The target is a gamma-butyrobetaine hydroxylase-like N-terminal domain-containing protein.

Target sequence: MSLTTPLPARLTVHRQTRVLEIVFEDGASFRIPFELMRVYSPSAEVRGHGPGQETLQTGKREVLIDALEPVGNYAVQPTFSDGHDTGIFTWEYLYFLGAEQDRLWSEYLSRLAKAGANRETPVPQQGAGGTGGCGHGARHDH

Starting nanobody sequence: QVQLVESGGGLVQVGGSLRLSCVVSGSFEGIIGIGWYRQAPGKRREMVADIFNPKMAIYAGSVKGRFTISRDNAKKTSYLQMNNVKPEDTGVYYCRLGGRGRYWGQGTQVTVSS

In silico complex, binder last:
Amino acid sequence: MSLTTPLPARLTVHRQTRVLEIVFEDGASFRIPFELMRVYSPSAEVRGHGPGQETLQTGKREVLIDALEPVGNYAVQPTFSDGHDTGIFTWEYLYFLGAEQDRLWSEYLSRLAKAGANRETPVPQQGAGGTGGCGHGARHDH
Amino acid sequence: QVQLVESGGGLVQVGGSLRLSCVVSGSFEGIIGIGWYRQAPGKRREMVADIFNPKMAIYAGSVKGRFTISRDNAKKTSYLQMNNVKPEDTGVYYCRLGGRGRYWGQGTQVTVSS
């Protein structure tokens, strides 16, 4: 038995409704919200470096995709309107997002509620704008 | 070395059709996109369509159903068939070869008039 992700036949970036439409060769068709893609971006900034290190994304309700670049034959790399462009979305990951979007969305809303956050107000990241926030990595142990 | 030469731009009436061509000269590795971007005055350059191989294309929603991208690998050419054009389609259309070099053509003007 083979677990092979179908190839996409067509992608359409719908800016007015804020969804990526993707049609796969197996006939599967998904409309994946830009926000879902943004908050589940497979970048290190979102996933961190291991389980439990994911960074909760907030304030992404109105995010757009400004560009969508092919990466080889296996992925696309979006540029989001908030400047995020470090996520490489493989066809497998897009299929997963499309197929699981209701579950993933419910999980995301639960995480927002638990954190007292919401989709409208971004929470500033510590050290994101300064050069001194993590430049040295110095730690004082005892 | 890679060079991209666009052709087919010009003046077209609202509701009309225009076909853009992009010929890629030189050699490039593997299957990579030969796509089309456009820039209207005062706006950012935006993707219109991209095609990785004859069976897989990406479209902007604003052109879906009106524009069709295709490619002829033997001629190293990408085509953008623009049907039912609208005033918002006015702009400079750039051909782009993806991959490591990210090569661009010089652009061809499309002007939609009533």
């Amino acid at each position: 038995m083979s677990l092979t992700t179908p190839l996409p036949a067509r992608l359409t970036v719908h800016r007015q409704t804020r969804v990526l439409e993707i049609v796969f060769e197996d006939g599967a068709s998904f409309r994946i919200p830009f926000e879902l893609m943004r908050v589940y971006s497979p970048s290190a900034e979102v996933r961190g470096h291991g389980p439990g290190q994911e960074t909760l994304q907030t304030g992404k309700r109105e995010v757009l995709i400004d560009a969508l670049e092919p990466v080889g034959n296996y992925a696309v790399q979006p540029t989001f309107s908030d400047g995020h462009d470090t996520g490489i979305f493989t066809w497998e990951y897009l299929y997963f997002l499309g197929a699981e979007q209701d579950r993933l969305w419910s999980e995301y809303l639960s995480r927002l509620a638990k954190a007292g956050a919401n989709r409208e107000t971004p929470v500033p990241q510590q050290g994101a704008g300064g050069t001194g926030g993590c430049g040295h990595g110095a730690r004082h142990d005892h | 070395q890679v060079q991209l030469v666009e052709s087919g731009g010009g003046l077209v009436q609202v509701g009309g059709s225009l076909r853009l061509s992009c010929v890629v000269s030189g050699s490039f590795e593997g299957i990579i996109g030969i796509g089309w971007y456009r820039q209207a005055p005062g706006k950012r350059r935006e993707m219109v369509a991209d095609i990785f191989n004859p069976k897989m294309a990406i479209y902007a929603g604003s052109v879906k159903g009106r524009f069709t991208i295709s490619r002829d690998n033997a001629k190293k050419t990408s085509y953008l068939q623009m049907n039912n054009v609208k005033p918002e389609d006015t702009g400079v259309y750039y051909c782009r070869l993806g991959g490591r070099g990210r090569y661009w053509g010089q652009g061809t003007q499309v002007t939609v008039s009533s």

All structures and binding outcomes described here are computed predictions, not measurements.

The first design changes binder isoleucine 58 to threonine, in CDR2 (numbering is sequential along each chain). The predicted change in binding is a large decrease. Ile58 rests against target Leu11 and Leu68, both in strands, whereas with Thr58 the binder cannot be placed reliably on the target. Threonine keeps the branched shape but brings a hydroxyl group, which is probably costly to bury between leucine side chains that offer it no hydrogen bond. Ile58 stays.

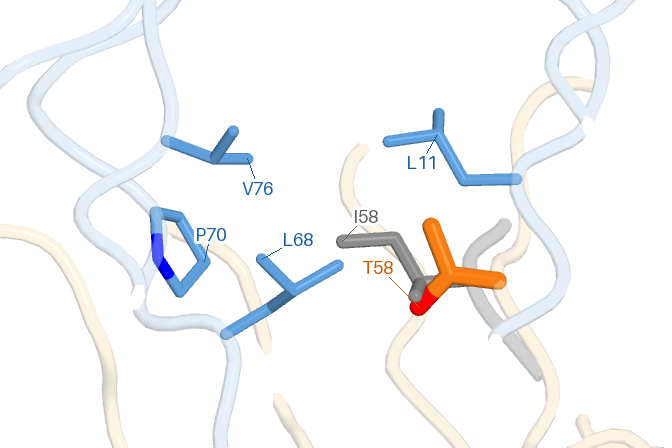
Binder isoleucine 58 to threonine, with the old side chain in gray, the new one in orange, and target Leu11, Leu68, Pro70 and Val76 in blue. Here and below, any dashes link polar atoms that lie close in one sampled model; the text goes by what most predictions agree on, which may be fewer bonds.

Following the edit of lysine 55 to glycine in the binder's CDR2, the complex is predicted to be about as stable as before. Lys55 only grazes target Ala9 and Glu25, and Gly55 keeps a faint contact with Ala9. The lysine side chain appears to contribute little, and the starting sequence remains the best design so far.

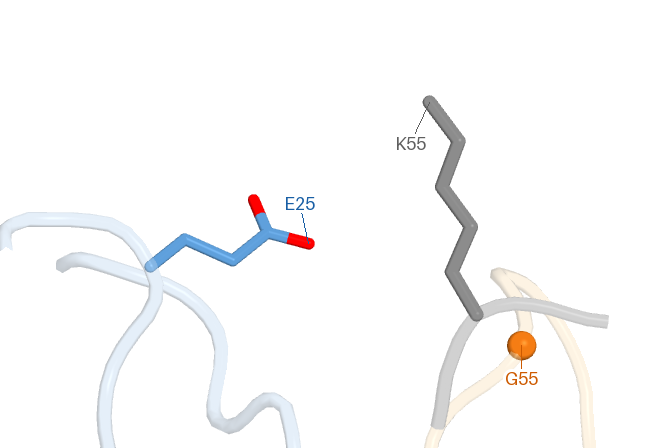
Binder lysine 55 to glycine, shown with target Glu25.

Isoleucine 58 to tyrosine, when placed in the best design so far, shifts predicted binding very unfavorably. The packing against target Leu11 and Leu68 gives way to a complex with no dependable arrangement. A large ring tipped with a hydroxyl probably cannot fit where the compact isoleucine sits, and the edit is dropped.

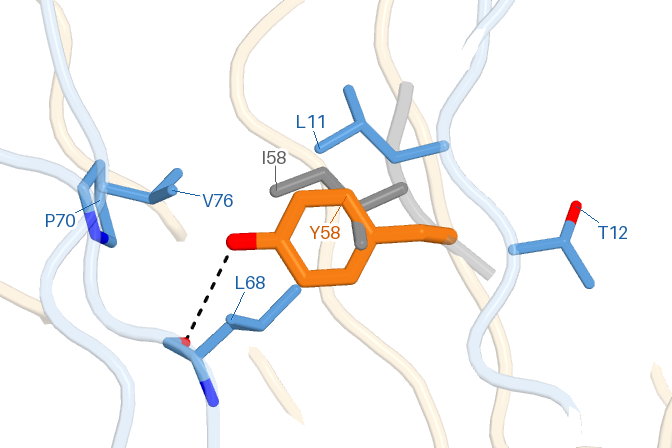
Binder isoleucine 58 to tyrosine, shown with target Leu11, Thr12, Leu68, Pro70 and Val76.

The binder bearing isoleucine 58 to phenylalanine is predicted to engage the target far less tightly than the best design so far does. Again, no trustworthy bound structure replaces the fit against target Leu11 and Leu68. Phenylalanine lacks tyrosine's hydroxyl, so the size and shape of the ring are the likely shared problem. Being hydrophobic is not enough here, and Ile58 is kept.

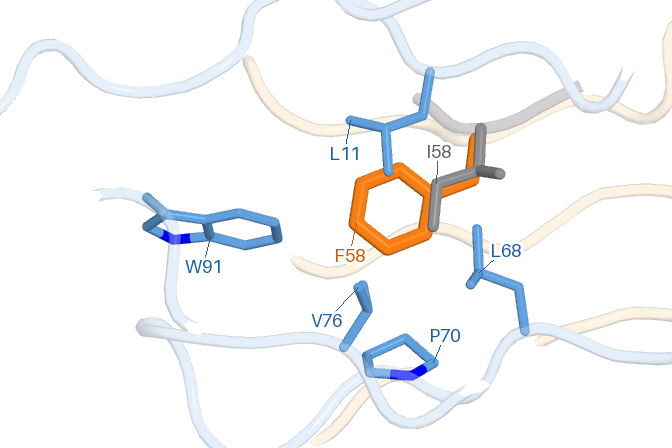
Binder isoleucine 58 to phenylalanine, shown with target Leu11, Leu68, Pro70, Val76 and Trp91.

Owing to the edit of binder lysine 55 to isoleucine, the modelled complex weakens. Lys55 lies at the fringe of the interface, brushing target Ala9 and Glu25, yet with Ile55 the binder's placement becomes uncertain. These contacts do not explain the result, especially as glycine is tolerated here. The edit is not kept.

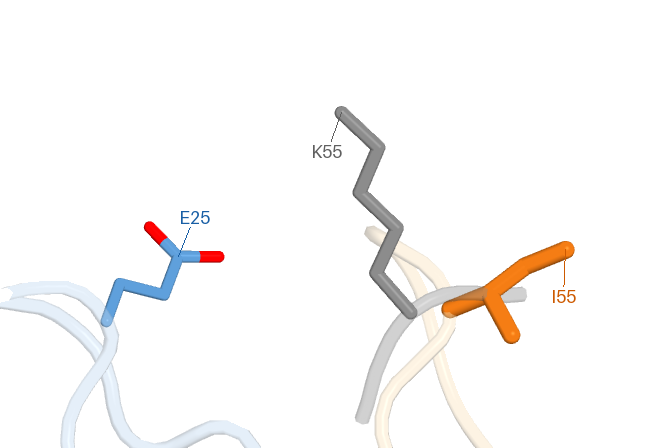
Binder lysine 55 to isoleucine, with the variant laid onto the earlier design's pose and target Glu25 drawn.

For isoleucine 31 to glutamate, in the binder's CDR1, the predicted change in binding is essentially none. Ile31 lies against Asn73 in a target loop, and Glu31 hardly reaches that residue. Meanwhile binder Phe52 picks up contacts with target Gly72 and Asn73, which may make up for the loss. With no net gain, the starting sequence is still the best design so far.

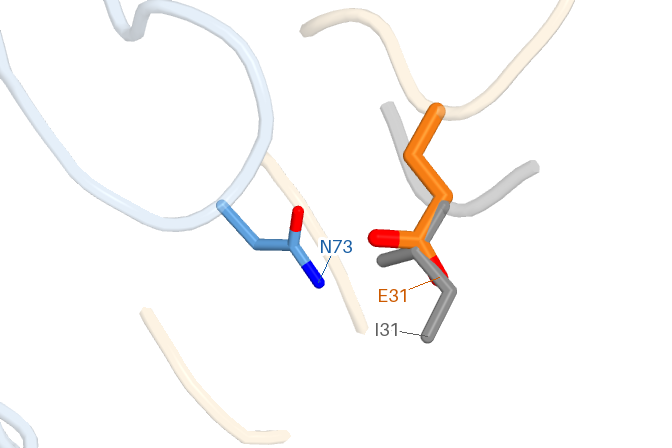
Binder isoleucine 31 to glutamate, shown with target Asn73.

Following the edit of tyrosine 59 to glutamine in the binder's CDR2, the complex is predicted to be more stable. Tyr59 leans on target Arg10 while its backbone hydrogen bonds to the backbones of target Leu11 and Val13, as neighboring strands do in a sheet. Gln59 preserves that pairing, and it packs against and hydrogen bonds to target Thr12. A flexible amide is a good partner for a threonine hydroxyl, which may account for the gain.

Elsewhere, binder Met47 gains contact with target Val13, and binder Arg44 comes near the like charge of target Arg15. Binder Phe52 leaves target Trp91, and binder Ala57 loses its backbone hydrogen bond to target Leu11, so the outcome probably reflects a balance of changes. The Gln59 design becomes the best so far.

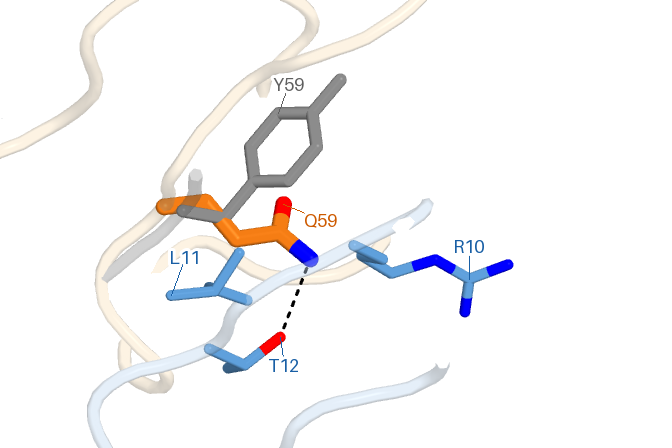
Binder tyrosine 59 to glutamine, shown with target Arg10, Leu11 and Thr12.

Methionine 56 to leucine, when placed in CDR2 of the best design so far, shifts predicted binding favorably. Met56 touches target Pro8 and the helix residue Trp91, and Leu56 holds both while adding target Leu11. Leucine is branched and less flexible than methionine, so it may fill this nonpolar patch better while giving up less freedom of motion. Binder Phe52 also gains contact with target Val76, and binder Arg44 is no longer close to target Arg15. Leu56 is carried forward with Gln59.

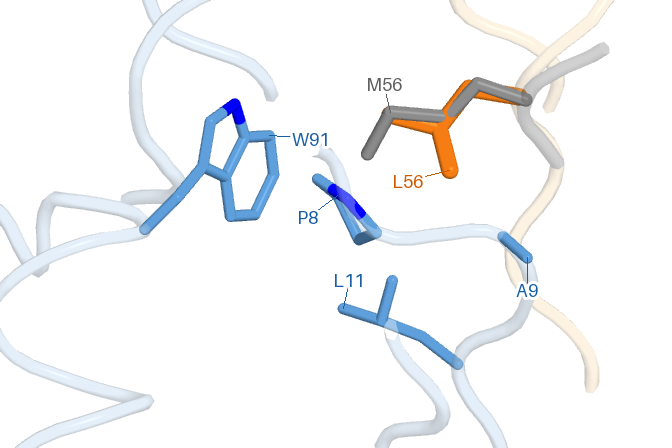
Binder methionine 56 to leucine, shown with target Pro8, Ala9, Leu11 and Trp91.

The binder bearing isoleucine 58 to valine is predicted to engage the target more tightly than the best design so far does. Valine is one carbon smaller, yet it meets the same target residues, Leu11 and Leu68. Binder Ala57 regains its backbone hydrogen bond to target Leu11, and binder Ile31 now reaches target Pro70, suggesting that the smaller side chain lets its neighbors settle closer. Valine has nearly the shape of threonine, which supports the idea that polarity is threonine's problem, although the two are tested in different backgrounds. Val58 joins Leu56 and Gln59.

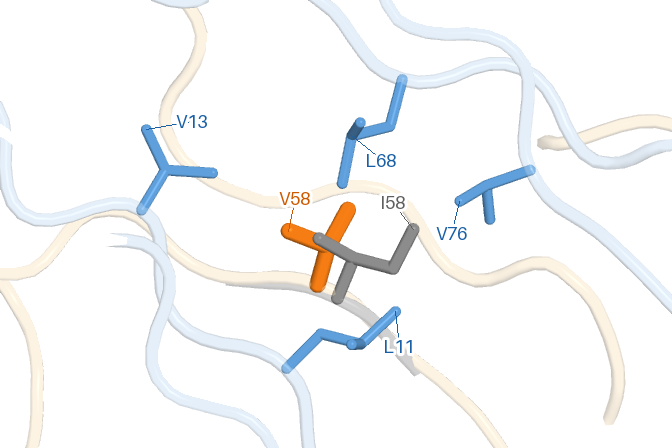
Binder isoleucine 58 to valine, shown with target Leu11, Val13, Leu68 and Val76.

With the edit of isoleucine 32 to leucine in the binder's CDR1, the modelled complex holds together about as before. Both side chains only skim target Pro70. Moving a branch point on a residue so lightly involved would be expected to matter little, and Ile32 is retained.

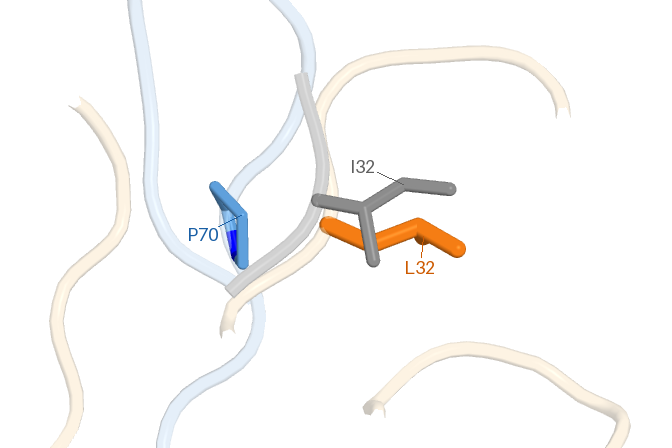
Binder isoleucine 32 to leucine, shown with target Pro70.

For binder isoleucine 31 to valine, the predicted change in binding is a decrease. In the best design so far, Ile31 spans target Pro70, Gly72 and Asn73, while Val31 makes no lasting contact. Binder Ile32 moves onto target Pro70 and Gly72, and binder Tyr37 meets target Ala67, but binder Phe52 loses target Leu68 and binder Gln59 loses its hydrogen bond to target Thr12. The shorter side chain may let the binder slip into a poorer fit. The same trimming that helps at position 58 hurts here, and Ile31 stays.

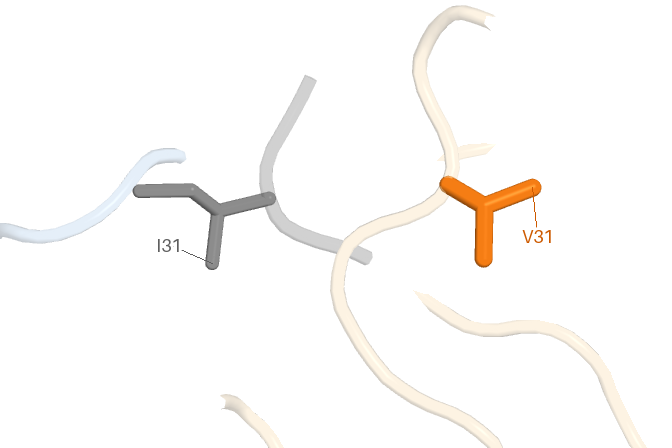
Binder isoleucine 31 to valine, with the old binder laid onto the new pose and no target residue near enough to be drawn.

Following the edit of binder leucine 56 to histidine, the complex is predicted to be far less stable. Leu56 nestles among target Pro8, Leu11 and Trp91, whereas the His56 design finds no reliable position on the target. A flat, polar ring is probably a poor match for a patch that accepts methionine and leucine. The edit is dropped.

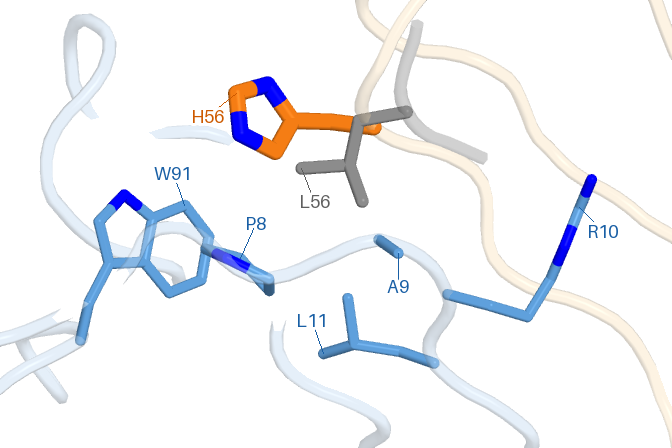
Binder leucine 56 to histidine, shown with target Pro8, Ala9, Arg10, Leu11 and Trp91.

Lysine 55 to isoleucine, now placed in the binder carrying Leu56, Val58 and Gln59, leaves predicted binding about where it was. Either side chain just brushes target Ala9. The hydrogen bonds from binder Ala57 to target Leu11 and from binder Gln59 to target Thr12 disappear without an evident penalty, so neither seems indispensable. The same edit is harmful in the starting sequence, and the improved interface may simply tolerate it better. Lys55 remains.

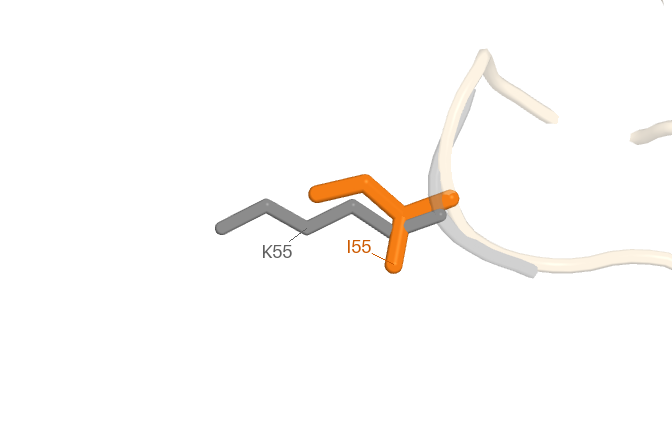
Binder lysine 55 to isoleucine, with no target residue near enough to be drawn.

The binder bearing phenylalanine 52 to isoleucine, in CDR2, is predicted to engage the target far less tightly than the best design so far does. The Phe52 ring covers target Leu68, Pro70 and Val76, and Ile52 keeps only Pro70. Binder Ile31 also loses target Pro70, the Ala57 and Gln59 hydrogen bonds to target Leu11 and Thr12, respectively, are lost, and binder Lys64 approaches the like charge of target Arg10. New contacts from binder Tyr37 to target Ala67 and binder Leu56 to target Arg10 do not compensate. This surface appears to need a broad side chain, and Phe52 is kept.

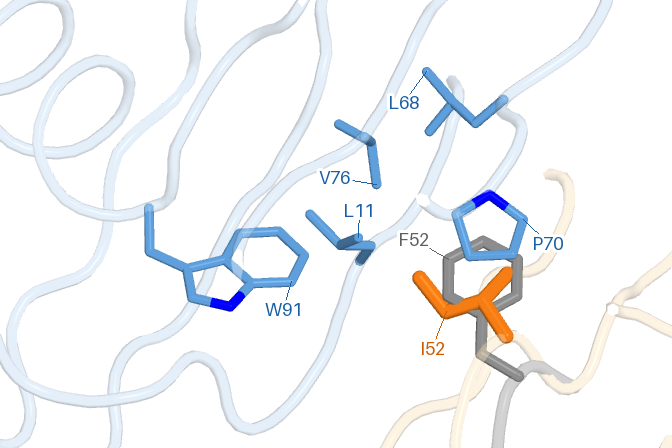
Binder phenylalanine 52 to isoleucine, shown with target Leu11, Leu68, Pro70, Val76 and Trp91.

Owing to the edit of binder leucine 56 to glutamate, the modelled complex weakens greatly. Where Leu56 fits against target Pro8, Leu11 and Trp91, Glu56 has no consistent partner, and binder Phe52 loses target Val76 as well. A carboxylate is costly to take out of water, and these nonpolar neighbors probably offer little in return. Leu56 stays.

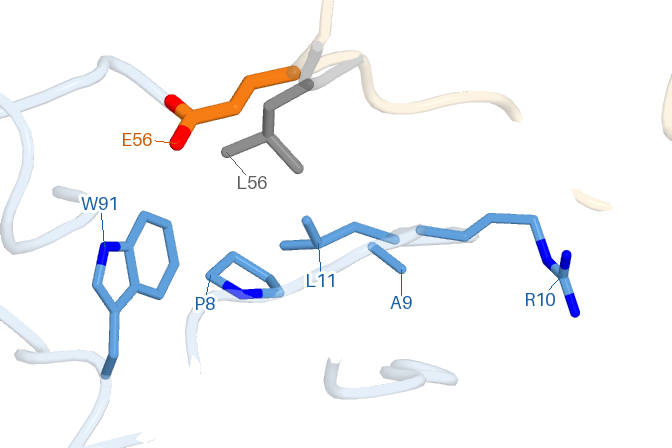
Binder leucine 56 to glutamate, shown with target Pro8, Ala9, Arg10, Leu11 and Trp91.

The best design overall combines methionine 56 to leucine, isoleucine 58 to valine and tyrosine 59 to glutamine. It is predicted to bind far better than the starting nanobody, and its interface is modelled with confidence.

Final sequence: QVQLVESGGGLVQVGGSLRLSCVVSGSFEGIIGIGWYRQAPGKRREMVADIFNPKLAVQAGSVKGRFTISRDNAKKTSYLQMNNVKPEDTGVYYCRLGGRGRYWGQGTQVTVSS

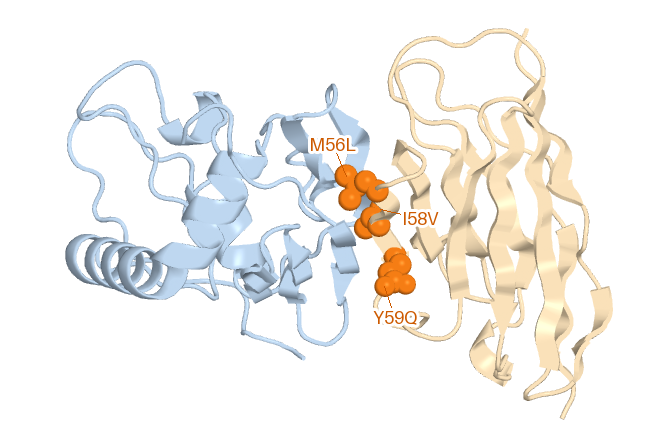
The whole final complex, with the target in pale blue, the binder in pale orange, and the side chains that differ from the start as orange spheres.

The predictions favor a binder whose CDR2 pairs with a target strand and covers the nonpolar surface beside it. The backbones of binder Ala57, Gln59 and the framework residue Gly61 make that pairing with target Leu11 and Val13. Three hydrophobic side chains supply the core packing: a broad phenylalanine at 52 over target Leu68, Pro70 and Val76, a leucine at 56 against target Pro8, Leu11 and Trp91, and a small valine at 58 against target Leu11 and Leu68. At 59, glutamine is preferred to tyrosine beside target Thr12.

Around this core, binder Ile31 reaches target Pro70, Gly72 and Asn73, while binder Lys64 and Arg96 form salt bridges with target Glu21 and Glu69, respectively, though no edit tests those pairs. The edits tried at the peripheral positions 32 and 55 bring no gain. The predictions argue against aromatic or polar side chains at 58, polar or charged ones at 56, exchanging the ring at 52 for isoleucine, and shortening Ile31 to valine.